# Antibody variants against a lipoyl-binding domain-containing protein

The target is a lipoyl-binding domain-containing protein from Bacillaceae.

Target sequence: MEHDEIITSPYHGIIKEIIIKENAKIDEGEPLFIIQTLTGENKAIKVGIRGSVQSIEVQVGDEVIPGMVLTYVKDESFIV

Starting antibody Fv, numbered sequentially along each chain: VH: QVQLQESGPGLVKPSQTLSLTCSFSGFSLSTEGIGLGWIRQPSGKGLEWLAYIFYEGYTLYNPSLKSRLTISKDTSKNQVSLKITSVTAADTAVYFCARSDSWPADYWGQGTLVTVSS VL: DIQMTQSTSSLSASVGDRVTITCRASQRVSRQLAWYQQKPGKAVKLLIYYASNLRSGVPSRFSGSGSGTDYTLTISSLQQEDFATYFCQQPYRLPLTFGQGTKLEIK

Computed backbone of the complex, before any changes:
Amino acid sequence: MEHDEIITSPYHGIIKEIIIKENAKIDEGEPLFIIQTLTGENKAIKVGIRGSVQSIEVQVGDEVIPGMVLTYVKDESFIV
Amino acid sequence: QVQLQESGPGLVKPSQTLSLTCSFSGFSLSTEGIGLGWIRQPSGKGLEWLAYIFYEGYTLYNPSLKSRLTISKDTSKNQVSLKITSVTAADTAVYFCARSDSWPADYWGQGTLVTVSS
Amino acid sequence: DIQMTQSTSSLSASVGDRVTITCRASQRVSRQLAWYQQKPGKAVKLLIYYASNLRSGVPSRFSGSGSGTDYTLTISSLQQEDFATYFCQQPYRLPLTFGQGTKLEIK
């Protein structure tokens, strides 16, 4: 599914929490992940689309840098 | 226009400290998500990632070399520096500066050769 | 650590040939795979990111494919300027790692 939306980390940090599950539906603005930055701040990862989670590419405790993929989401924002 | 330029000593004797500088332009290292780092290539061999320093000042090192590496930035000069302590012949390589922005290593410098020889 | 293997260290080909360069990861990298072109004395160039996305300004004869652990770079009709060394790289897990490189030489 090369047309899935690619959701990447904007931060360098540690995956603190994975809120979503594979195959789950998500709504616009829903928090998907919590990343703890190296200063200790917890940042929620949110997206502006509605859709379904295709795969989760990280585990709690993983270190990430900006641009690393967290999840792929099939965009379903206009499905009635 | 993103530009990266490495400078280094050319020749270093074993056991000394190797110092490298990357001068950059066309972007700010203070921009959220931006990092700058170093990748090296021994002659005829593959590329080895060494370190990044990120916009917040946090540093990330290749664990295999971490005890010998120090990366730092000087934002007033638009420079990032790498030091490698206690060099041996295995540290002979071309050293590249590279930028991380949303996808690691999207811009590279031309590289600078450093030879470790007695 | 994720090891990236390019099993072919050098490859000879002629202008006009179709060339395929392979890269295997020691574990799944989930299409987080980049291809770079290196020529002596020049800045390394990013060609392909996310396994198949062509970077702006890269000629359309370059393409990437693959999933899981197995990835390929294809040059559909080799040009004179394509003789270089090609590296794959994974940014999926730290430490960042590269393949050993495949040198593409003129026959």

All structures and outcomes are computed rather than measured, with each effect judged by comparing predicted interfaces.

## Heavy-chain S102Q

Q: What does glutamine do in place of Ser102 in CDR-H3?

A: The modelled interface is essentially unchanged, so the starting design remains the parent. Serine only grazes target Pro66 and Gly67, and the longer glutamine extends that faint contact to target Thr8 without forming anything substantial.

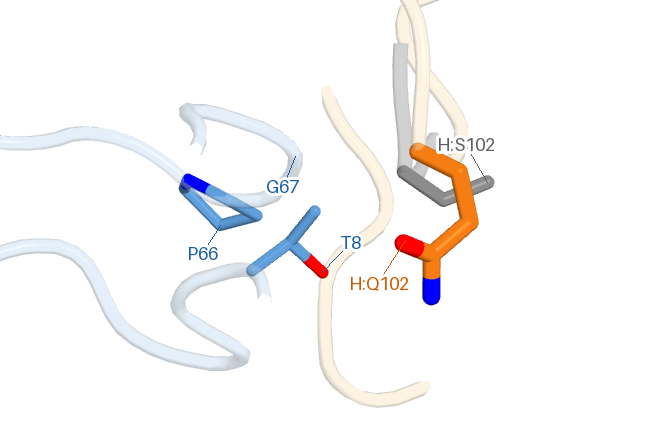
Heavy-chain S102Q, with the old side chain gray, the new one orange and target Thr8, Pro66 and Gly67 blue. Each close-up shows one of several predicted models, with close polar atoms joined by dashes; the description keeps to bonds found in a majority of the models.

## Heavy-chain L60S

Q: What happens when Leu60 in CDR-H2 becomes serine?

A: The modelled interface improves, and this mutant becomes the parent. Leucine merely brushes target Glu63 and Ile65, whereas serine hydrogen-bonds to Glu63. Heavy-chain Tyr58 also gains a hydrogen bond to target Thr39. A small hydroxyl group probably suits the acidic neighbour better than a hydrocarbon does.

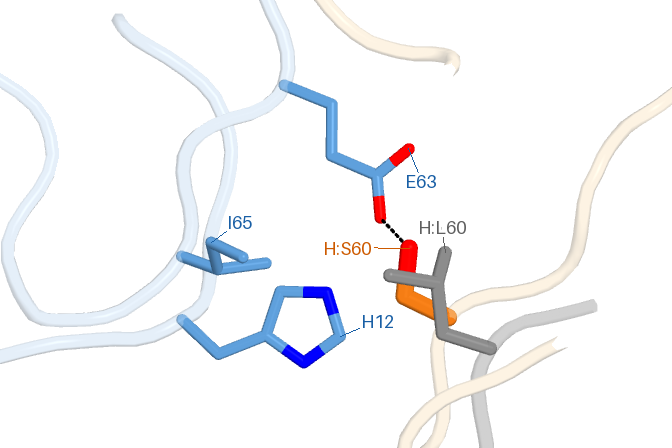
Heavy-chain L60S beside target His12, Glu63 and Ile65.

## Light-chain L94R

Q: How does arginine fare in place of Leu94 in CDR-L3?

A: It comes out far behind in the prediction, and leucine stays. Leucine rests against target Glu63, Ile65 and Met68. Arginine cannot be placed reliably, but its charge may suit the nonpolar isoleucine and methionine poorly, despite the nearby glutamate.

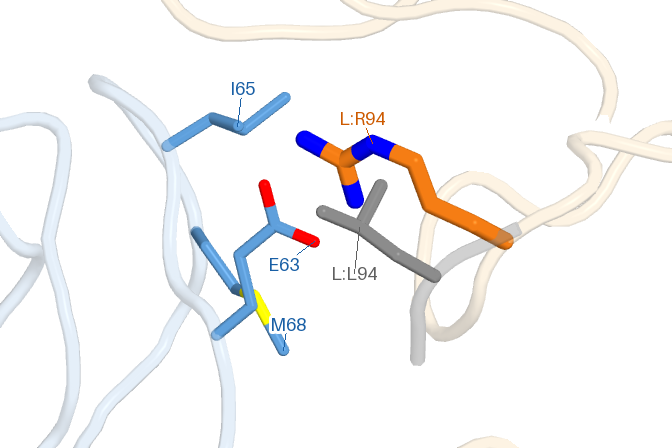
Light-chain L94R with target Glu63, Ile65 and Met68.

## Heavy-chain S60R

Q: What if the new Ser60 in CDR-H2 is swapped for arginine?

A: The modelled interface deteriorates, so the parent keeps serine and its hydrogen bond to target Glu63. Arginine could in principle form a salt bridge there, but its placement is uncertain. With both leucine and arginine trailing serine, small size may matter here.

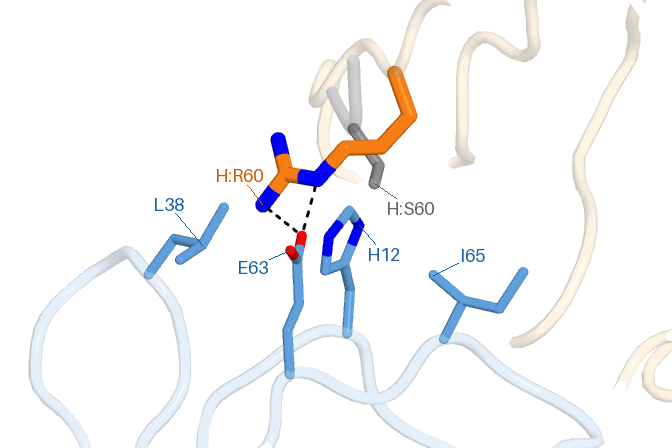
Heavy-chain S60R among target His12, Leu38, Glu63 and Ile65.

## Light-chain L94H

Q: How does histidine compare with Leu94 in CDR-L3?

A: The modelled interface deteriorates sharply, and the swap is dropped. No dependable structure shows what replaces leucine's packing against target Glu63, Ile65 and Met68. Together with the arginine result, this suggests a preference for a nonpolar side chain of leucine's shape.

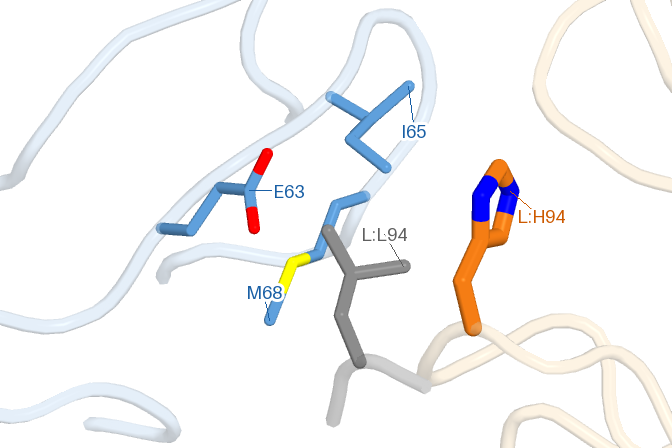
Light-chain L94H next to target Glu63, Ile65 and Met68.

## Light-chain S30R

Q: What follows from replacing Ser30 in CDR-L1 with arginine?

A: This mutant comes out behind in the prediction and is set aside. Serine hydrogen-bonds to target Glu57 and makes a backbone hydrogen bond with target Tyr72. Arginine may be too long to preserve that arrangement, although its geometry is too uncertain to tell.

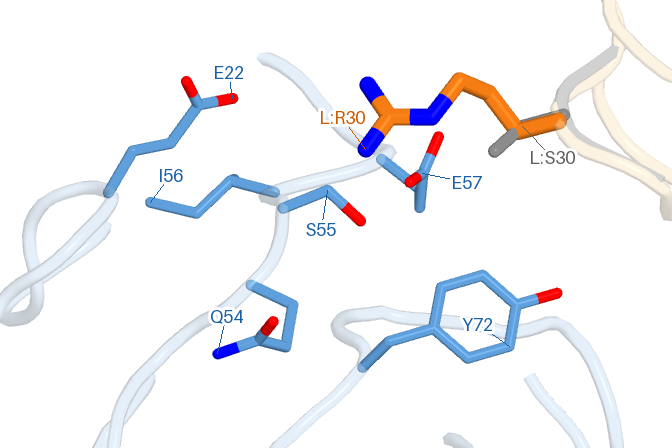
Light-chain S30R, laid onto the parent's pose, near target Glu22, Glu57 and Tyr72.

## Light-chain P91F

Q: What is the effect of phenylalanine in place of Pro91 in CDR-L3?

A: The modelled interface improves greatly, and the swap is carried forward. Direct contacts explain little, since proline just skims target Met68, and phenylalanine just skims Gly67 and Met68. Elsewhere, heavy-chain Tyr58 gains packing against target Thr37, and light-chain Tyr50 recovers the starting design's hydrogen bond to the target Gly67 backbone. The benefit may therefore be indirect, through how the loops settle.

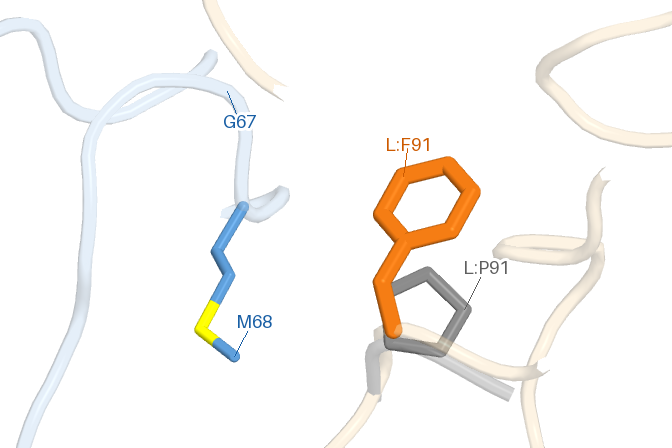
Light-chain P91F beside target Gly67 and Met68.

## Heavy-chain F54S

Q: What happens when serine replaces Phe54 in CDR-H2?

A: Serine comes out ahead in the prediction, giving a new parent. Phenylalanine lies against target His12, Ile65 and Pro66. Serine keeps contact with His12 and adds a hydrogen bond to it, while heavy-chain Tyr52 takes up the packing on that same patch. The smaller residue appears to make room for the neighbouring ring.

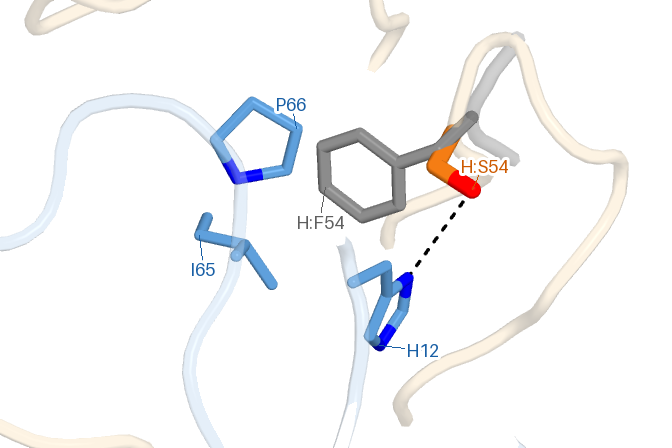
Heavy-chain F54S with target His12, Ile65 and Pro66.

## Light-chain Y50L

Q: How does leucine fare in place of Tyr50 in CDR-L2?

A: The two come out about level in the prediction, and tyrosine stays. Leucine retains the packing against target Ile6 but gives up the hydrogen bond to the target Gly67 backbone. Nonpolar contact seems sufficient here.

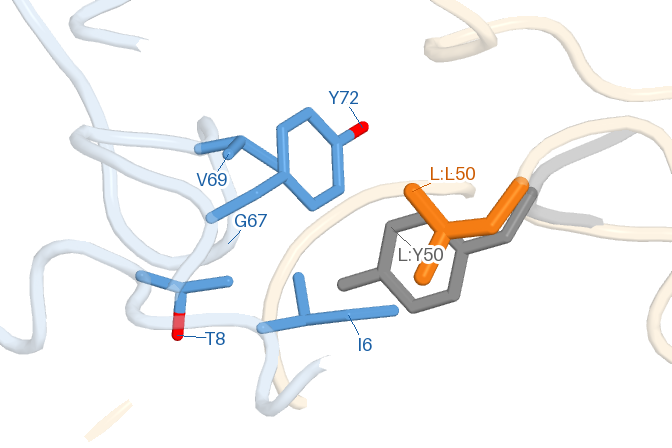
Light-chain Y50L near target Ile6, Gly67 and Val69.

## Heavy-chain Y55F

Q: What if Tyr55 in CDR-H2 becomes phenylalanine?

A: The modelled interface holds steady, and the parent is retained. Either ring sits against target Pro66. The hydrogen bond to the target Pro10 backbone disappears, as does the contact of heavy-chain Glu56 with target Tyr11, so neither looks essential.

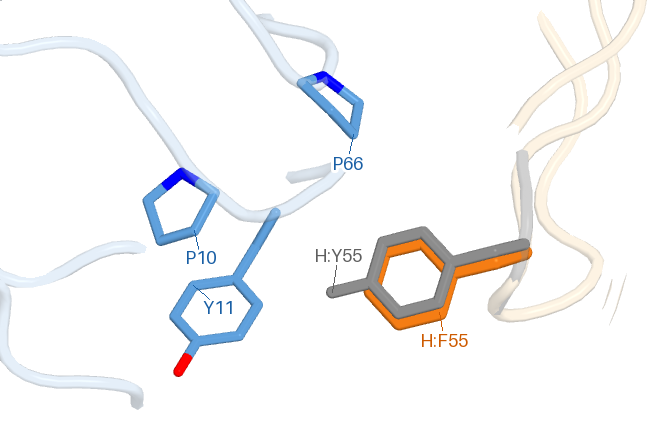
Heavy-chain Y55F alongside target Pro10, Tyr11 and Pro66.

## Light-chain R93K

Q: How does lysine compare with Arg93 in CDR-L3?

A: The prediction hardly changes, so arginine remains. Lysine preserves the salt bridge with target Asp62 but lacks arginine's hydrogen bond to the target Glu57 backbone. Their shared positive charge may be what counts.

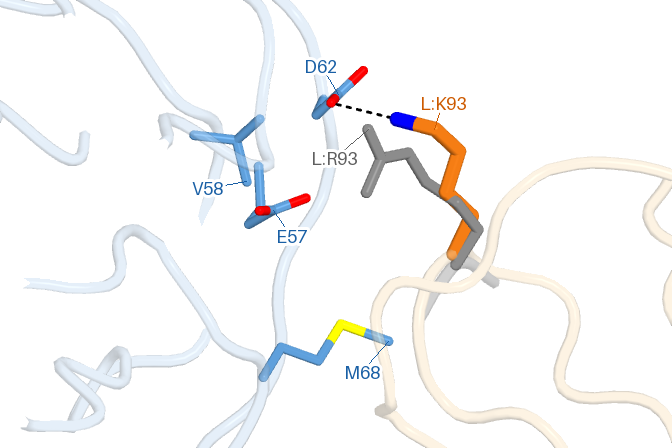
Light-chain R93K with target Glu57, Val58, Asp62 and Met68.

## Heavy-chain E56K

Q: What does swapping Glu56 in CDR-H2 for lysine do?

A: The mutant falls far behind in the prediction and is not kept. Glutamate lies against target Tyr11 and His12 and hydrogen-bonds to the His12 backbone. With lysine the antibody docks differently, and the new residue forms a salt bridge with target Glu22, hydrogen-bonds to the target Ile56 backbone and touches target Glu57. These contacts apparently cannot make up for losing the original arrangement.

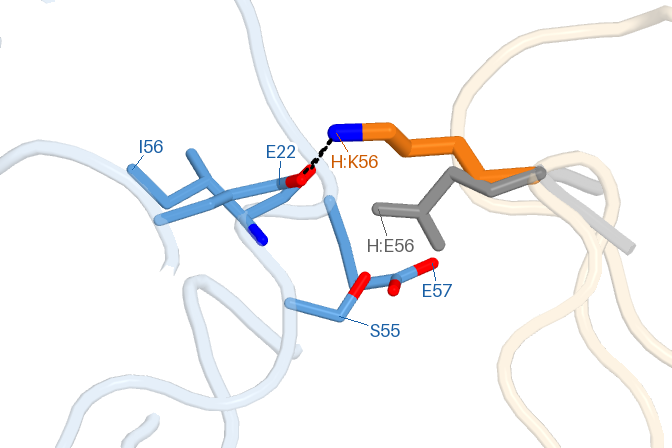
Heavy-chain E56K, with the parent laid onto the new pose, near target Glu22, Ile56 and Glu57.

## Light-chain Y92F

Q: What happens when Tyr92 in CDR-L3 becomes phenylalanine?

A: The modelled interface is much the same, and the parent stands. Tyrosine hydrogen-bonds to the side chain and backbone of target Glu57 and packs against target Glu57 and Val69. Phenylalanine makes only glancing contact with target Glu57 and Met68. The contacts do not explain why this loss costs so little.

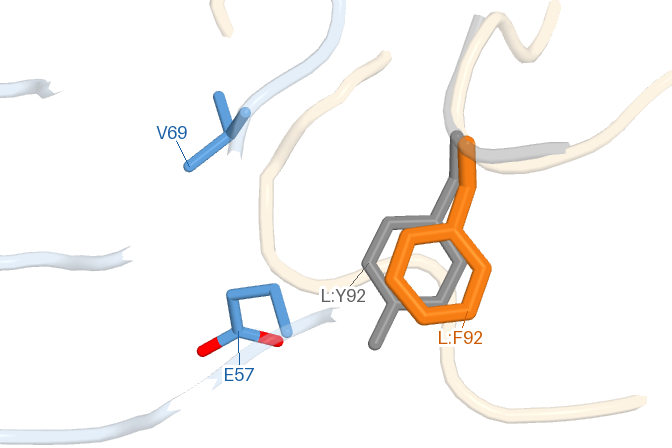
Light-chain Y92F beside target Glu57 and Val69.

## Heavy-chain Y58L

Q: What is the effect of leucine in place of Tyr58 in CDR-H2?

A: The modelled interface deteriorates, so tyrosine is kept. It spans target His12, Thr37, Leu38 and Thr39 and hydrogen-bonds to Thr39, whereas leucine reaches only His12 and Leu38. Heavy-chain Glu56 also loses its packing against target Tyr11 and His12. This broad, partly polar surface probably suits a large ring bearing a hydroxyl.

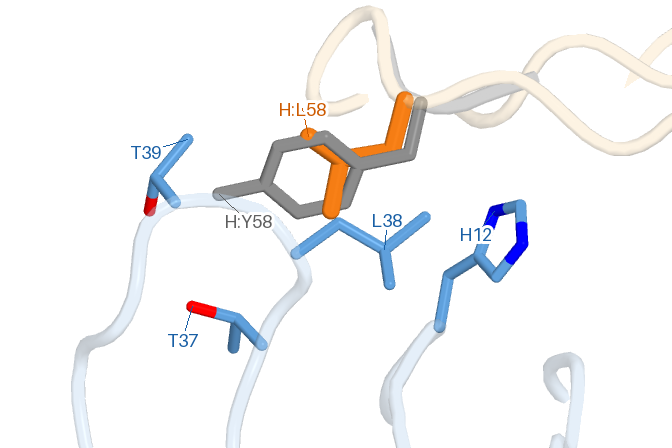
Heavy-chain Y58L with target His12, Thr37, Leu38 and Thr39.

## Heavy-chain Y52D

Q: How does aspartate fare in place of Tyr52 in CDR-H2?

A: It comes out far behind in the prediction, leaving the parent in place. Tyrosine covers target His12, Ile65 and Pro66, while aspartate makes no consistent contact with the target. Heavy-chain Ser54 also loses its hydrogen bond to target His12, and heavy-chain Glu56 its packing against target Tyr11 and His12. A short, charged residue probably can neither cover this largely nonpolar patch nor support the loop.

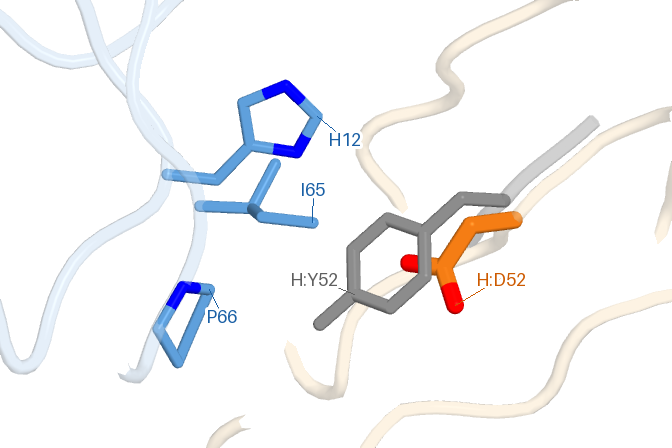
Heavy-chain Y52D near target His12, Ile65 and Pro66.

## Heavy-chain F54S/L60S with light-chain P91F

The best design overall carries these three swaps and comes out far ahead of the start in the prediction, with a confidently modelled interface.

Final sequence: VH: QVQLQESGPGLVKPSQTLSLTCSFSGFSLSTEGIGLGWIRQPSGKGLEWLAYISYEGYTSYNPSLKSRLTISKDTSKNQVSLKITSVTAADTAVYFCARSDSWPADYWGQGTLVTVSS VL: DIQMTQSTSSLSASVGDRVTITCRASQRVSRQLAWYQQKPGKAVKLLIYYASNLRSGVPSRFSGSGSGTDYTLTISSLQQEDFATYFCQQFYRLPLTFGQGTKLEIK

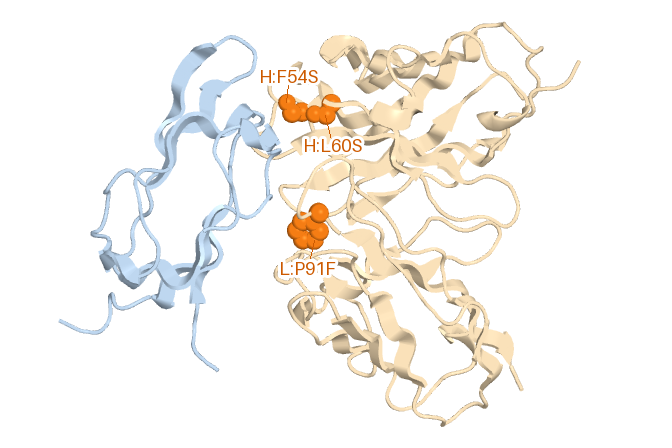
The whole final complex, with the target pale blue, the antibody pale orange and the side chains of heavy-chain F54S/L60S and light-chain P91F as orange spheres.

Q: What does this target want from a binder?

A: Around target His12, the predictions favor a CDR-H2 that mixes aromatic rings with small polar residues. Heavy-chain Tyr52 covers target His12, Ile65 and Pro66, and heavy-chain Tyr58 extends over target Thr37 to Thr39. Heavy-chain Ser54, Glu56 and Ser60 hydrogen-bond to target His12, with Ser60 also reaching target Glu63.

In the light chain, they favor nonpolar Leu94 against target Ile65 and Met68, small polar Ser30 beside target Glu57, and phenylalanine over proline at position 91. Light-chain Arg28 and Arg93 pair with target Glu57 and Asp62 respectively, though no mutant tests the need for those charges.

There is latitude for glutamine at heavy-chain 102, phenylalanine at heavy-chain 55 or light-chain 92, leucine at light-chain 50 and lysine at light-chain 93, each tried alone. The predictions argue against replacing heavy-chain Tyr52 with aspartate or Tyr58 with leucine, and against polar or charged residues at light-chain 94. Despite the target's acidic surface, they also disfavor positive charge at heavy-chain 56 or 60 or at light-chain 30.